# Tuning a helical minibinder against a Labedella DUF4180 protein

The starting design is an 88-residue minibinder that lays its first and third helices against a DUF4180 domain-containing protein from Labedella.

Target sequence, possibly one domain of the protein: MESITYGENTVLLVDELGGALSTPDDATTLLEAAFSEHATVVAVPVGRFDPLFFDLSTGFAGEFLQKFVTYRIAIAIVGDISETIAGSAALSAFVVESNRGAHVWFVPDVSAIESLVGRLDPR

Starting binder sequence: SELSAEEKDEIIAELMREMREILRKKIEESGESKEEIVAEVIREAVESVMERSGVDAEEIRKLAGEQYEFFSVFLRRLYSRLKEEARQ

Here is the predicted structure of the unmutated complex.
Amino acid sequence: MESITYGENTVLLVDELGGALSTPDDATTLLEAAFSEHATVVAVPVGRFDPLFFDLSTGFAGEFLQKFVTYRIAIAIVGDISETIAGSAALSAFVVESNRGAHVWFVPDVSAIESLVGRLDPR
Amino acid sequence: SELSAEEKDEIIAELMREMREILRKKIEESGESKEEIVAEVIREAVESVMERSGVDAEEIRKLAGEQYEFFSVFLRRLYSRLKEEARQ
């Protein structure tokens, strides 16, 4: 995994290829990597998630994302989810609200993260 | 569960809309902790939706329980935003 630094914030870049992500254990693995690299943000390509991750009825997203909130590491989900959110009113509302905050972001590409890290608390 | 994925999505979205309205009111009126407010907002939204929905109350309660972590993430973000708005 590579990283990018914006001032005081290091973004851990999760590889586009790898096993499907869905469980809280998968989130813990990413968080361990983030702590090892002193990252404040983990950027995950949307294609790395199990397709059922975005089906809110499974509960996968809530449990996965709660880990990041608990440990105060931001997560950026990177890629085009326009088709996915068009089919889910709940996910669409979550994306809108999440993008106004500082913990979970849905962005089209990694470059969008640079403007968002200013929302993170100073450490 | 008897509910389809599409039906669950519709109910989750309705619960989220109700949670937003309940949370806005509580932030204007209450000094309760964030954790107390989150649990109370979820409970009240479930009760409100059960009164208006044609879906069996036990199915709504079960779905809300299964979605507790998701609602918690949503409400914690929304709480912070609405608190900031209230200060202005």

All structures and binding outcomes here come from computation, not measurement.

On the binder's helix 1, Asp9 hydrogen-bonds to target Ser88 and Ala89, while Ile12, Ala13 and Met16 cover a nonpolar patch formed by target Leu56, Ala89, Ala90, Ala93 and Phe94. From helix 3, binder Phe70, Val73 and Phe74 converge on that same Phe94. Farther along, binder Arg77 meets target His103, and Arg81 forms a salt bridge with target Glu97.

Each candidate is compared with its parent, the best design up to that point.

## A5N/R20N

The takeaway for A5N/R20N is that predicted binding deteriorates. Both mutations lie in helix 1. Binder Ala5 only grazes target Asp55, and Asn5 grazes Asp55 and Ser57; position 20 has no stable contact before or after. These contacts do not explain the loss, though asparagine's low helix propensity may contribute.

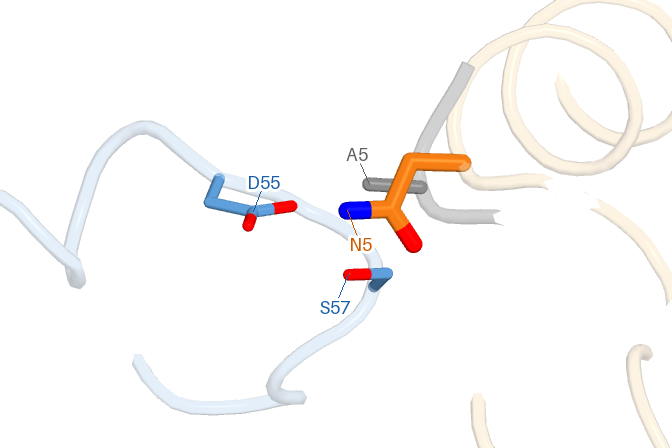
A5N beside target Asp55 and Ser57, with the old side chain gray, the new one orange and target residues blue. These views use one predicted model apiece and draw its polar contacts as dashes; a bond that most other predictions lack is treated as absent in the text.

## V73T/L78S

For V73T/L78S, the prediction is much worse binding. In the parent, Val73 nestles against target Gln66, Val69 and Phe94, and Leu78 rests on target Glu97. The candidate has no reliable placement. Threonine matches valine's shape but introduces a hydroxyl, and serine gives up most of leucine's surface, so either could undermine helix 3's packing.

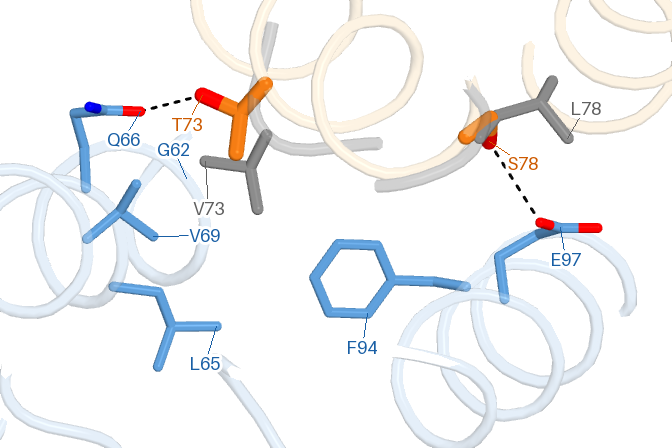
V73T/L78S with target Gln66, Val69, Phe94 and Glu97.

## F70M/R81F

F70M/R81F marks a large predicted regression from the parent. Binder Phe70 spans target Leu56 and Phe94, while Arg81 pairs with target Glu97. The mutations trade a rigid ring for a flexible chain and a charged group for a nonpolar ring. No convincing complex emerges, and their effects cannot be separated.

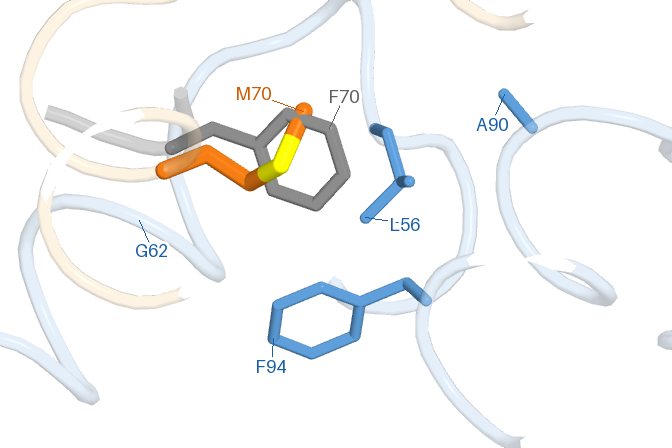
F70M with target Leu56, Gly62, Ala90 and Phe94.

## E6L/E69N

Against the parent, E6L/E69N is predicted to bind better. Binder position 6 makes no lasting contact as either residue. On helix 3, Glu69 lies against target Gly62 and Glu63; Asn69 keeps these neighbours, adds Gln66 and hydrogen-bonds to Glu63. Binder Arg20 also gains a salt bridge to target Glu97.

Replacing one of two adjacent carboxylates with a hydrogen-bond donor plausibly relieves repulsion, although neither mutation is tested alone. Both pass into the new parent.

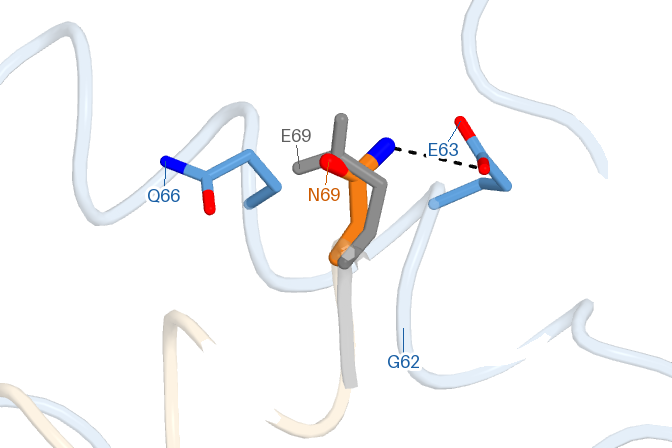
E69N with target Gly62, Glu63 and Gln66.

## I12K

Swapped into the parent, I12K severely impairs predicted binding. Ile12 on helix 1 fits against target Leu56 and Ala90, whereas the lysine candidate finds no dependable position. These nonpolar neighbours offer nothing to compensate a charge, which probably explains the penalty.

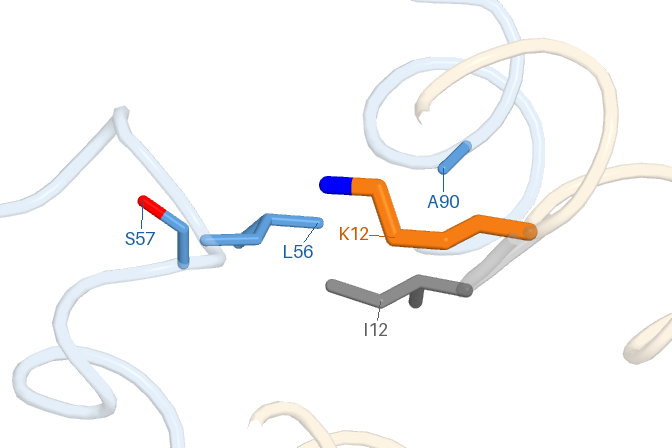
I12K with target Leu56, Ser57 and Ala90.

## N69W/R81Y

The upshot of N69W/R81Y is a steep fall in predicted binding, with the arrangement of the complex left uncertain. The parent's Asn69 hydrogen-bonds to target Glu63, and its Arg81 pairs with target Glu97. Tryptophan may crowd the surface around target Gly62, while tyrosine cannot form a salt bridge. This pair does not reveal which matters more.

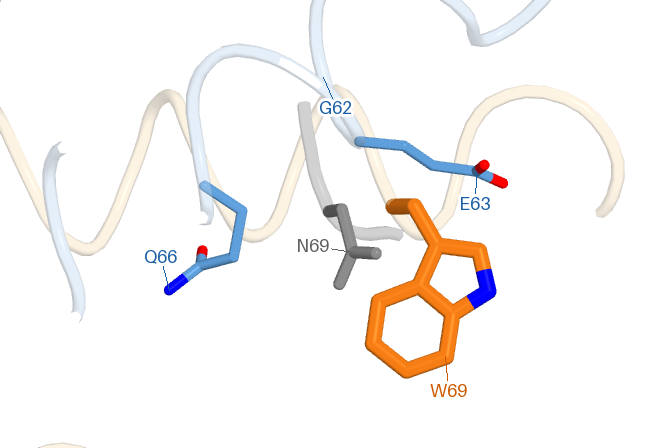
N69W with target Gly62, Glu63 and Gln66.

## F70V/F74R

The computed call on F70V/F74R is far worse. Both binder phenylalanines contact target Phe94, with Phe70 also reaching Leu56 and Phe74 reaching Glu97. Shrinking one and charging the other presumably dismantles this aromatic cluster, and the candidate has no credible binding mode.

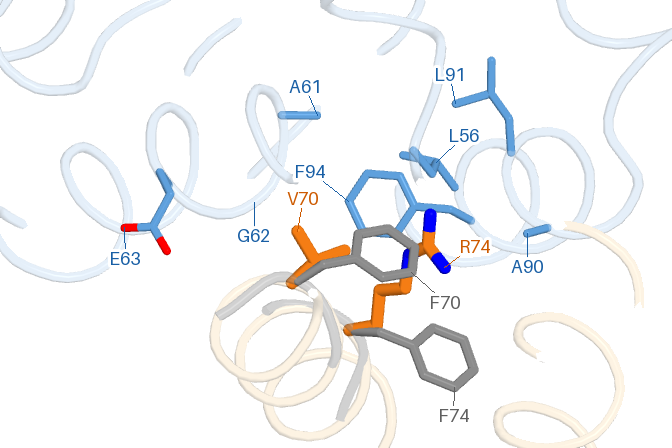
F70V/F74R, laid onto the earlier design's pose, with target Leu56, Gly62, Ala90 and Phe94.

## D9S

D9S is a major predicted step back from the parent. Binder Asp9 hydrogen-bonds to target Ser88 and the backbone of Ala89 and Ala90, where a loop enters a helix. A carboxylate suits the exposed backbone NH groups at a helix's start. Serine, shorter and neutral, likely cannot reproduce this network, and the model no longer places the binder with confidence.

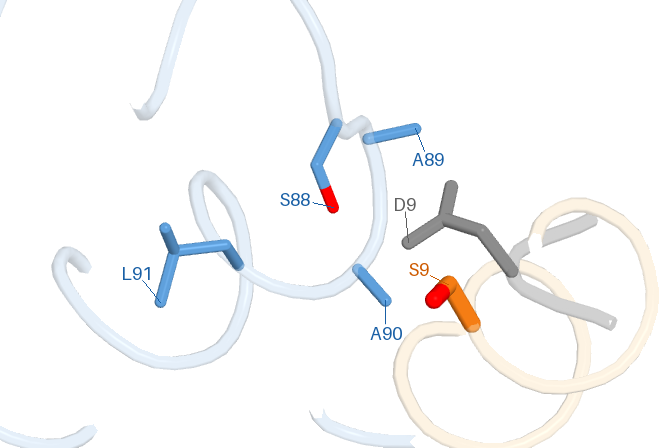
D9S with target Ser88, Ala89, Ala90 and Leu91.

## N69S/F74Q

Relative to the parent, N69S/F74Q comes out much worse in prediction, without a trustworthy pose. Serine may be too short to make binder Asn69's hydrogen bond to target Glu63. Glutamine replaces the Phe74 ring that covers target Phe94 and Glu97 with a polar amide. Either change could be responsible.

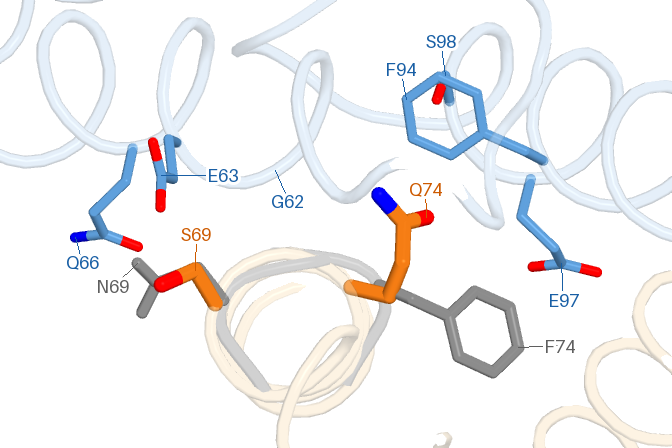
N69S/F74Q with target Gly62, Glu63, Gln66, Phe94 and Glu97.

## R81Q

Introduced alone, R81Q weakens predicted binding. Arg81, near the end of helix 3, pairs with target Glu97 and lies against Arg100 despite their like charges. Gln81 merely brushes Arg100. Binder Arg77 gains a hydrogen bond to the Glu97 backbone, but Ile12 loses target Leu56 and Leu78 loses Glu97. Glutamine apparently cannot secure this edge of the interface.

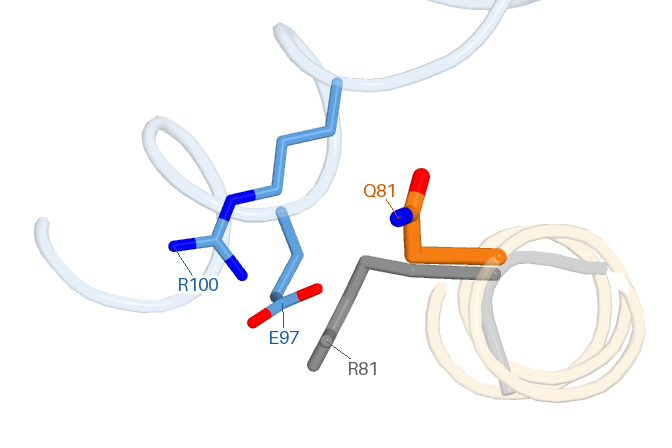
R81Q with target Glu97 and Arg100.

## I12S/M16V

The result for I12S/M16V is that predicted binding drops sharply. Ile12 and Met16, a turn apart on helix 1, together cover target Leu56, Ala90, Ala93 and Phe94. Both replacements are shorter, and serine is polar, so they probably leave this patch poorly filled. No well-defined complex results.

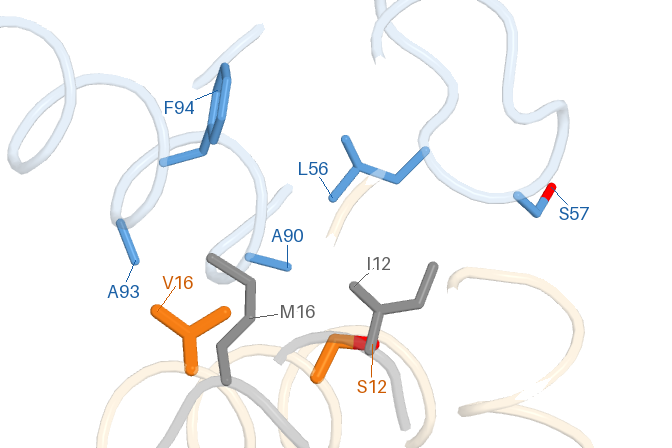
I12S/M16V with target Leu56, Ala90, Ala93 and Phe94.

## F74R

For F74R, the predicted verdict is about the same as the parent. The binder, however, adopts a different pose. Where Phe74 contacts target Phe94 and Glu97, Arg74 instead hydrogen-bonds to the backbone of target Gly47. The tie therefore does not show that the original site accepts arginine, and the parent is retained.

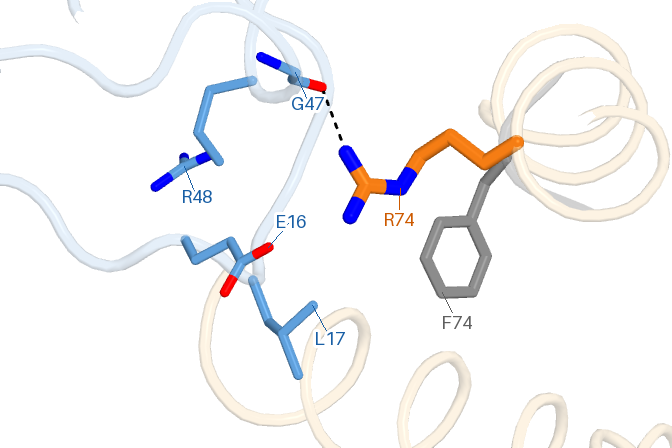
F74R, with the old binder laid onto the new pose, near target Glu16, Leu17, Gly47 and Arg48.

## D9L/Q67T

D9L/Q67T represents a large decline in predicted binding, and its docking is unresolved. Leucine cannot make binder Asp9's hydrogen bonds to target Ser88, Ala89 and Ala90. Threonine shortens binder Gln67, which bonds to the backbone of target Leu56 and Ser57. Given D9S, losing the aspartate may be sufficient explanation.

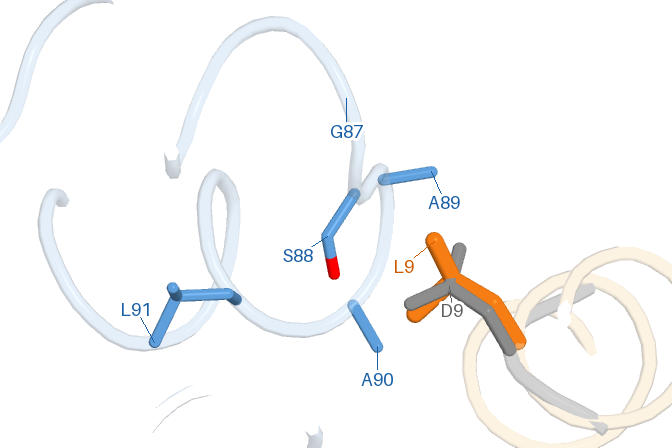
D9L, laid onto the earlier design's pose, with target Ser88, Ala89 and Ala90.

## F70A/F74M

Compared with the parent, F70A/F74M is expected to bind far worse. Alanine removes the binder ring between target Leu56 and Phe94, and methionine replaces the ring beside Phe94 and Glu97. Both are nonpolar, yet no reliable pose remains, suggesting that size and shape matter alongside hydrophobicity.

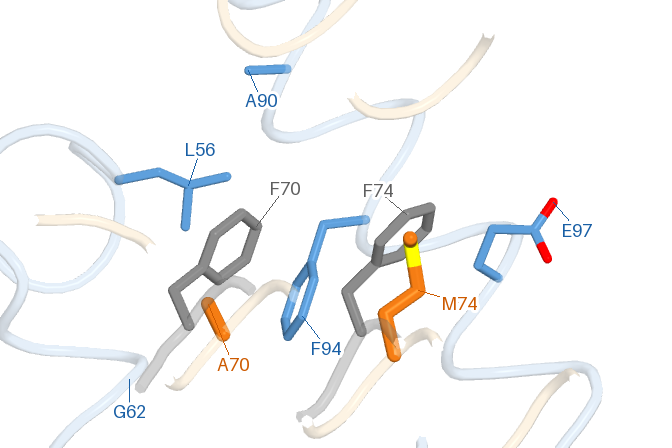
F70A/F74M with target Leu56, Gly62, Phe94 and Glu97.

## D9E/R81A

Placed in the parent, D9E/R81A greatly reduces predicted binding and leaves the binder's position in doubt. Glutamate keeps Asp9's charge, but its extra methylene may misalign the hydrogen bonds to target Ser88, Ala89 and Ala90. Alanine also removes binder Arg81's reach to target Glu97 and Arg100, so glutamate cannot be judged alone.

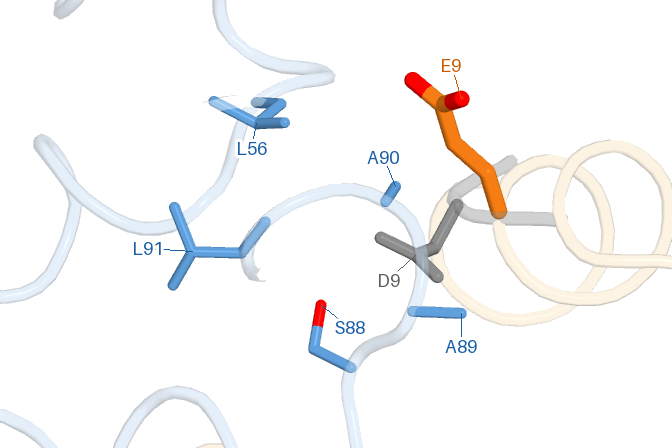
D9E with target Ser88, Ala89, Ala90 and Leu91.

## Q67L/E84R

The takeaway for Q67L/E84R is improved predicted binding. On helix 3, Leu67 exchanges glutamine's hydrogen bonds to the backbone of target Leu56 and Ser57 for packing against Ser57. Binder position 84 has no persistent contact either way.

Elsewhere, binder Phe70 gains target Gly62 and Arg77 moves its packing from target Glu97 to His103, while Ile12 loses Leu56 and Val73 loses Phe94. This mixed exchange offers no simple explanation, though a more positive binder may suit the acidic target. Both mutations are carried forward.

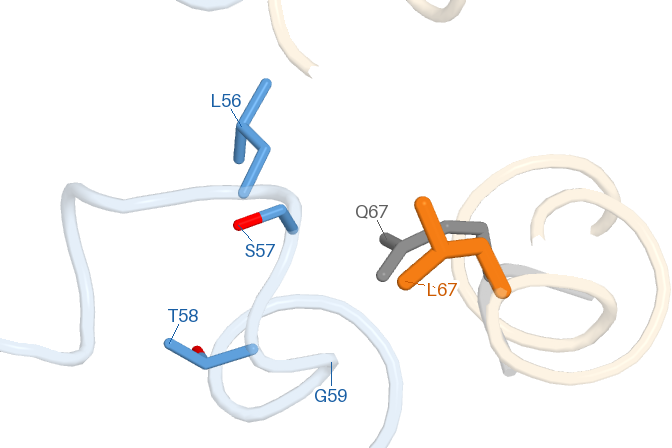
Q67L with target Leu56, Ser57, Thr58 and Gly59.

## L78E/R81S

The prediction for L78E/R81S is much worse binding, with no settled pose. In this parent, Leu78 only skims target Glu97, while Arg81 forms a salt bridge to it. Adding an acid and removing a base probably turns local attraction into repulsion.

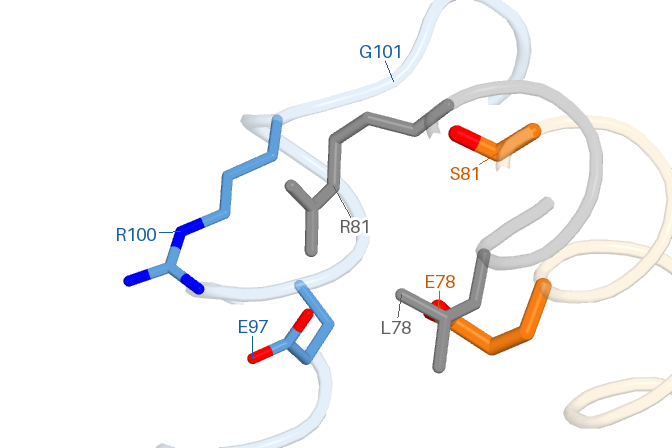
L78E/R81S with target Glu97, Arg100 and Gly101.

## R77I

R77I is a large predicted improvement on the parent. Arg77 on helix 3 rests only against target His103, whereas Ile77 fits among Phe94, Ser98, His103 and Val104. Binder Arg76 also gains contact with target Val69. The compact, branched hydrocarbon appears to fill a partly nonpolar recess that the long, charged arginine uses poorly. This single mutation joins the parent.

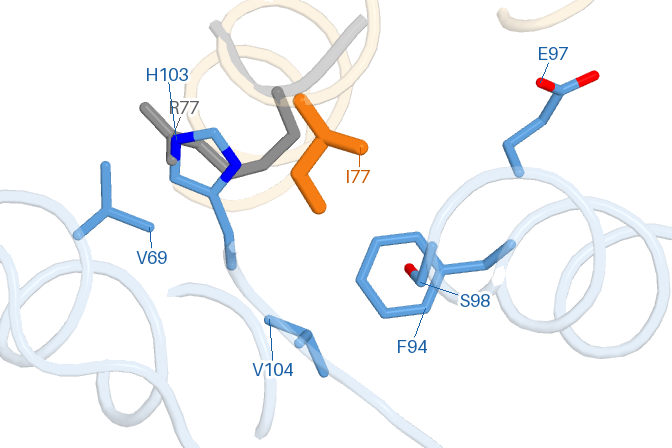
R77I with target Phe94, Ser98, His103 and Val104.

## D56P/R81Y

Set against the parent, D56P/R81Y is roughly equivalent in predicted binding. Binder position 56 lies in a loop and has no regular target contact as either residue. Tyr81 replaces the salt bridge with hydrogen bonds to target Glu97 and Arg100, still packing against the latter. Binder Glu85 gains a salt bridge to Arg100.

These interactions may compensate for the lost arginine. The contrast with N69W/R81Y could reflect either that tryptophan or the changed parent. Neither mutation is kept.

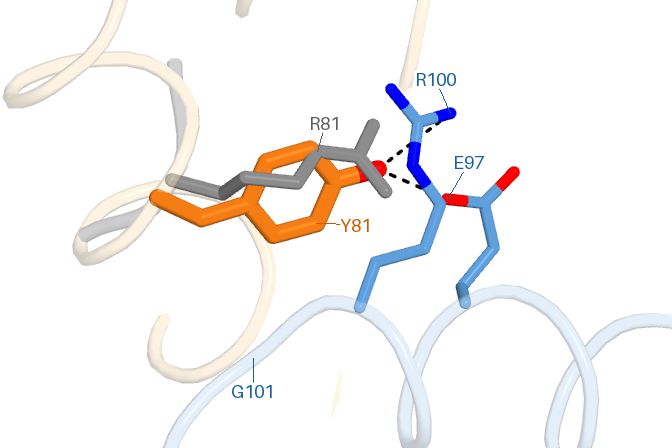
R81Y with target Glu97, Arg100 and Gly101.

## The resulting design

The best design carries E6L/Q67L/E69N/R77I/E84R. It has a confidently modelled interface and is predicted to bind far better than the start.

Final binder sequence: SELSALEKDEIIAELMREMREILRKKIEESGESKEEIVAEVIREAVESVMERSGVDAEEIRKLAGELYNFFSVFLRILYSRLKREARQ

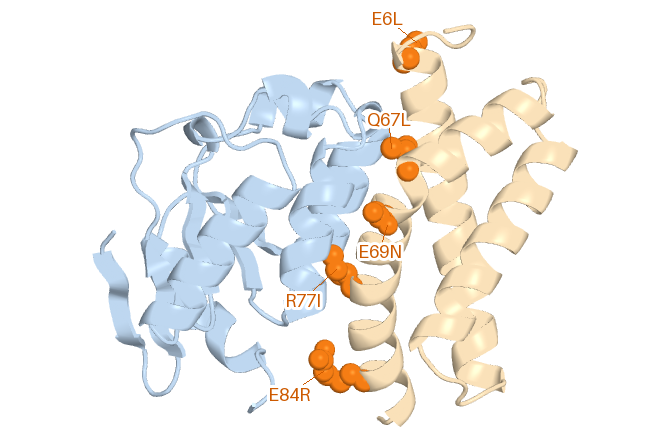
The final complex, with the target pale blue, the binder pale orange and side chains that differ from the start as orange spheres.

## What the target wants from a binder

The predictions favor a well-filled nonpolar centre around target Phe94, supplied by binder Met16, Phe70, Val73, Phe74 and Ile77, with Ile12 covering target Ala90. Single mutations support isoleucine over a charged residue at both 12 and 77. Evidence for the others comes mostly from pairs, but argues against shrinking them, making them polar or removing the rings.

Around this centre, the predictions favor precisely placed polar groups. Binder Asp9 suits the start of the target helix at Ala89 and Ala90, and neutral Asn69 suits target Glu63. Position 81 appears to need a long side chain that engages target Glu97 and Arg100: arginine serves, and tyrosine can in one setting. Leucine is accommodated at binder position 67, where backbone hydrogen bonds seem dispensable.

The changes to avoid, by these predictions, are replacing binder Asp9, shortening position 81, and probably placing acids opposite target Glu63 or Glu97.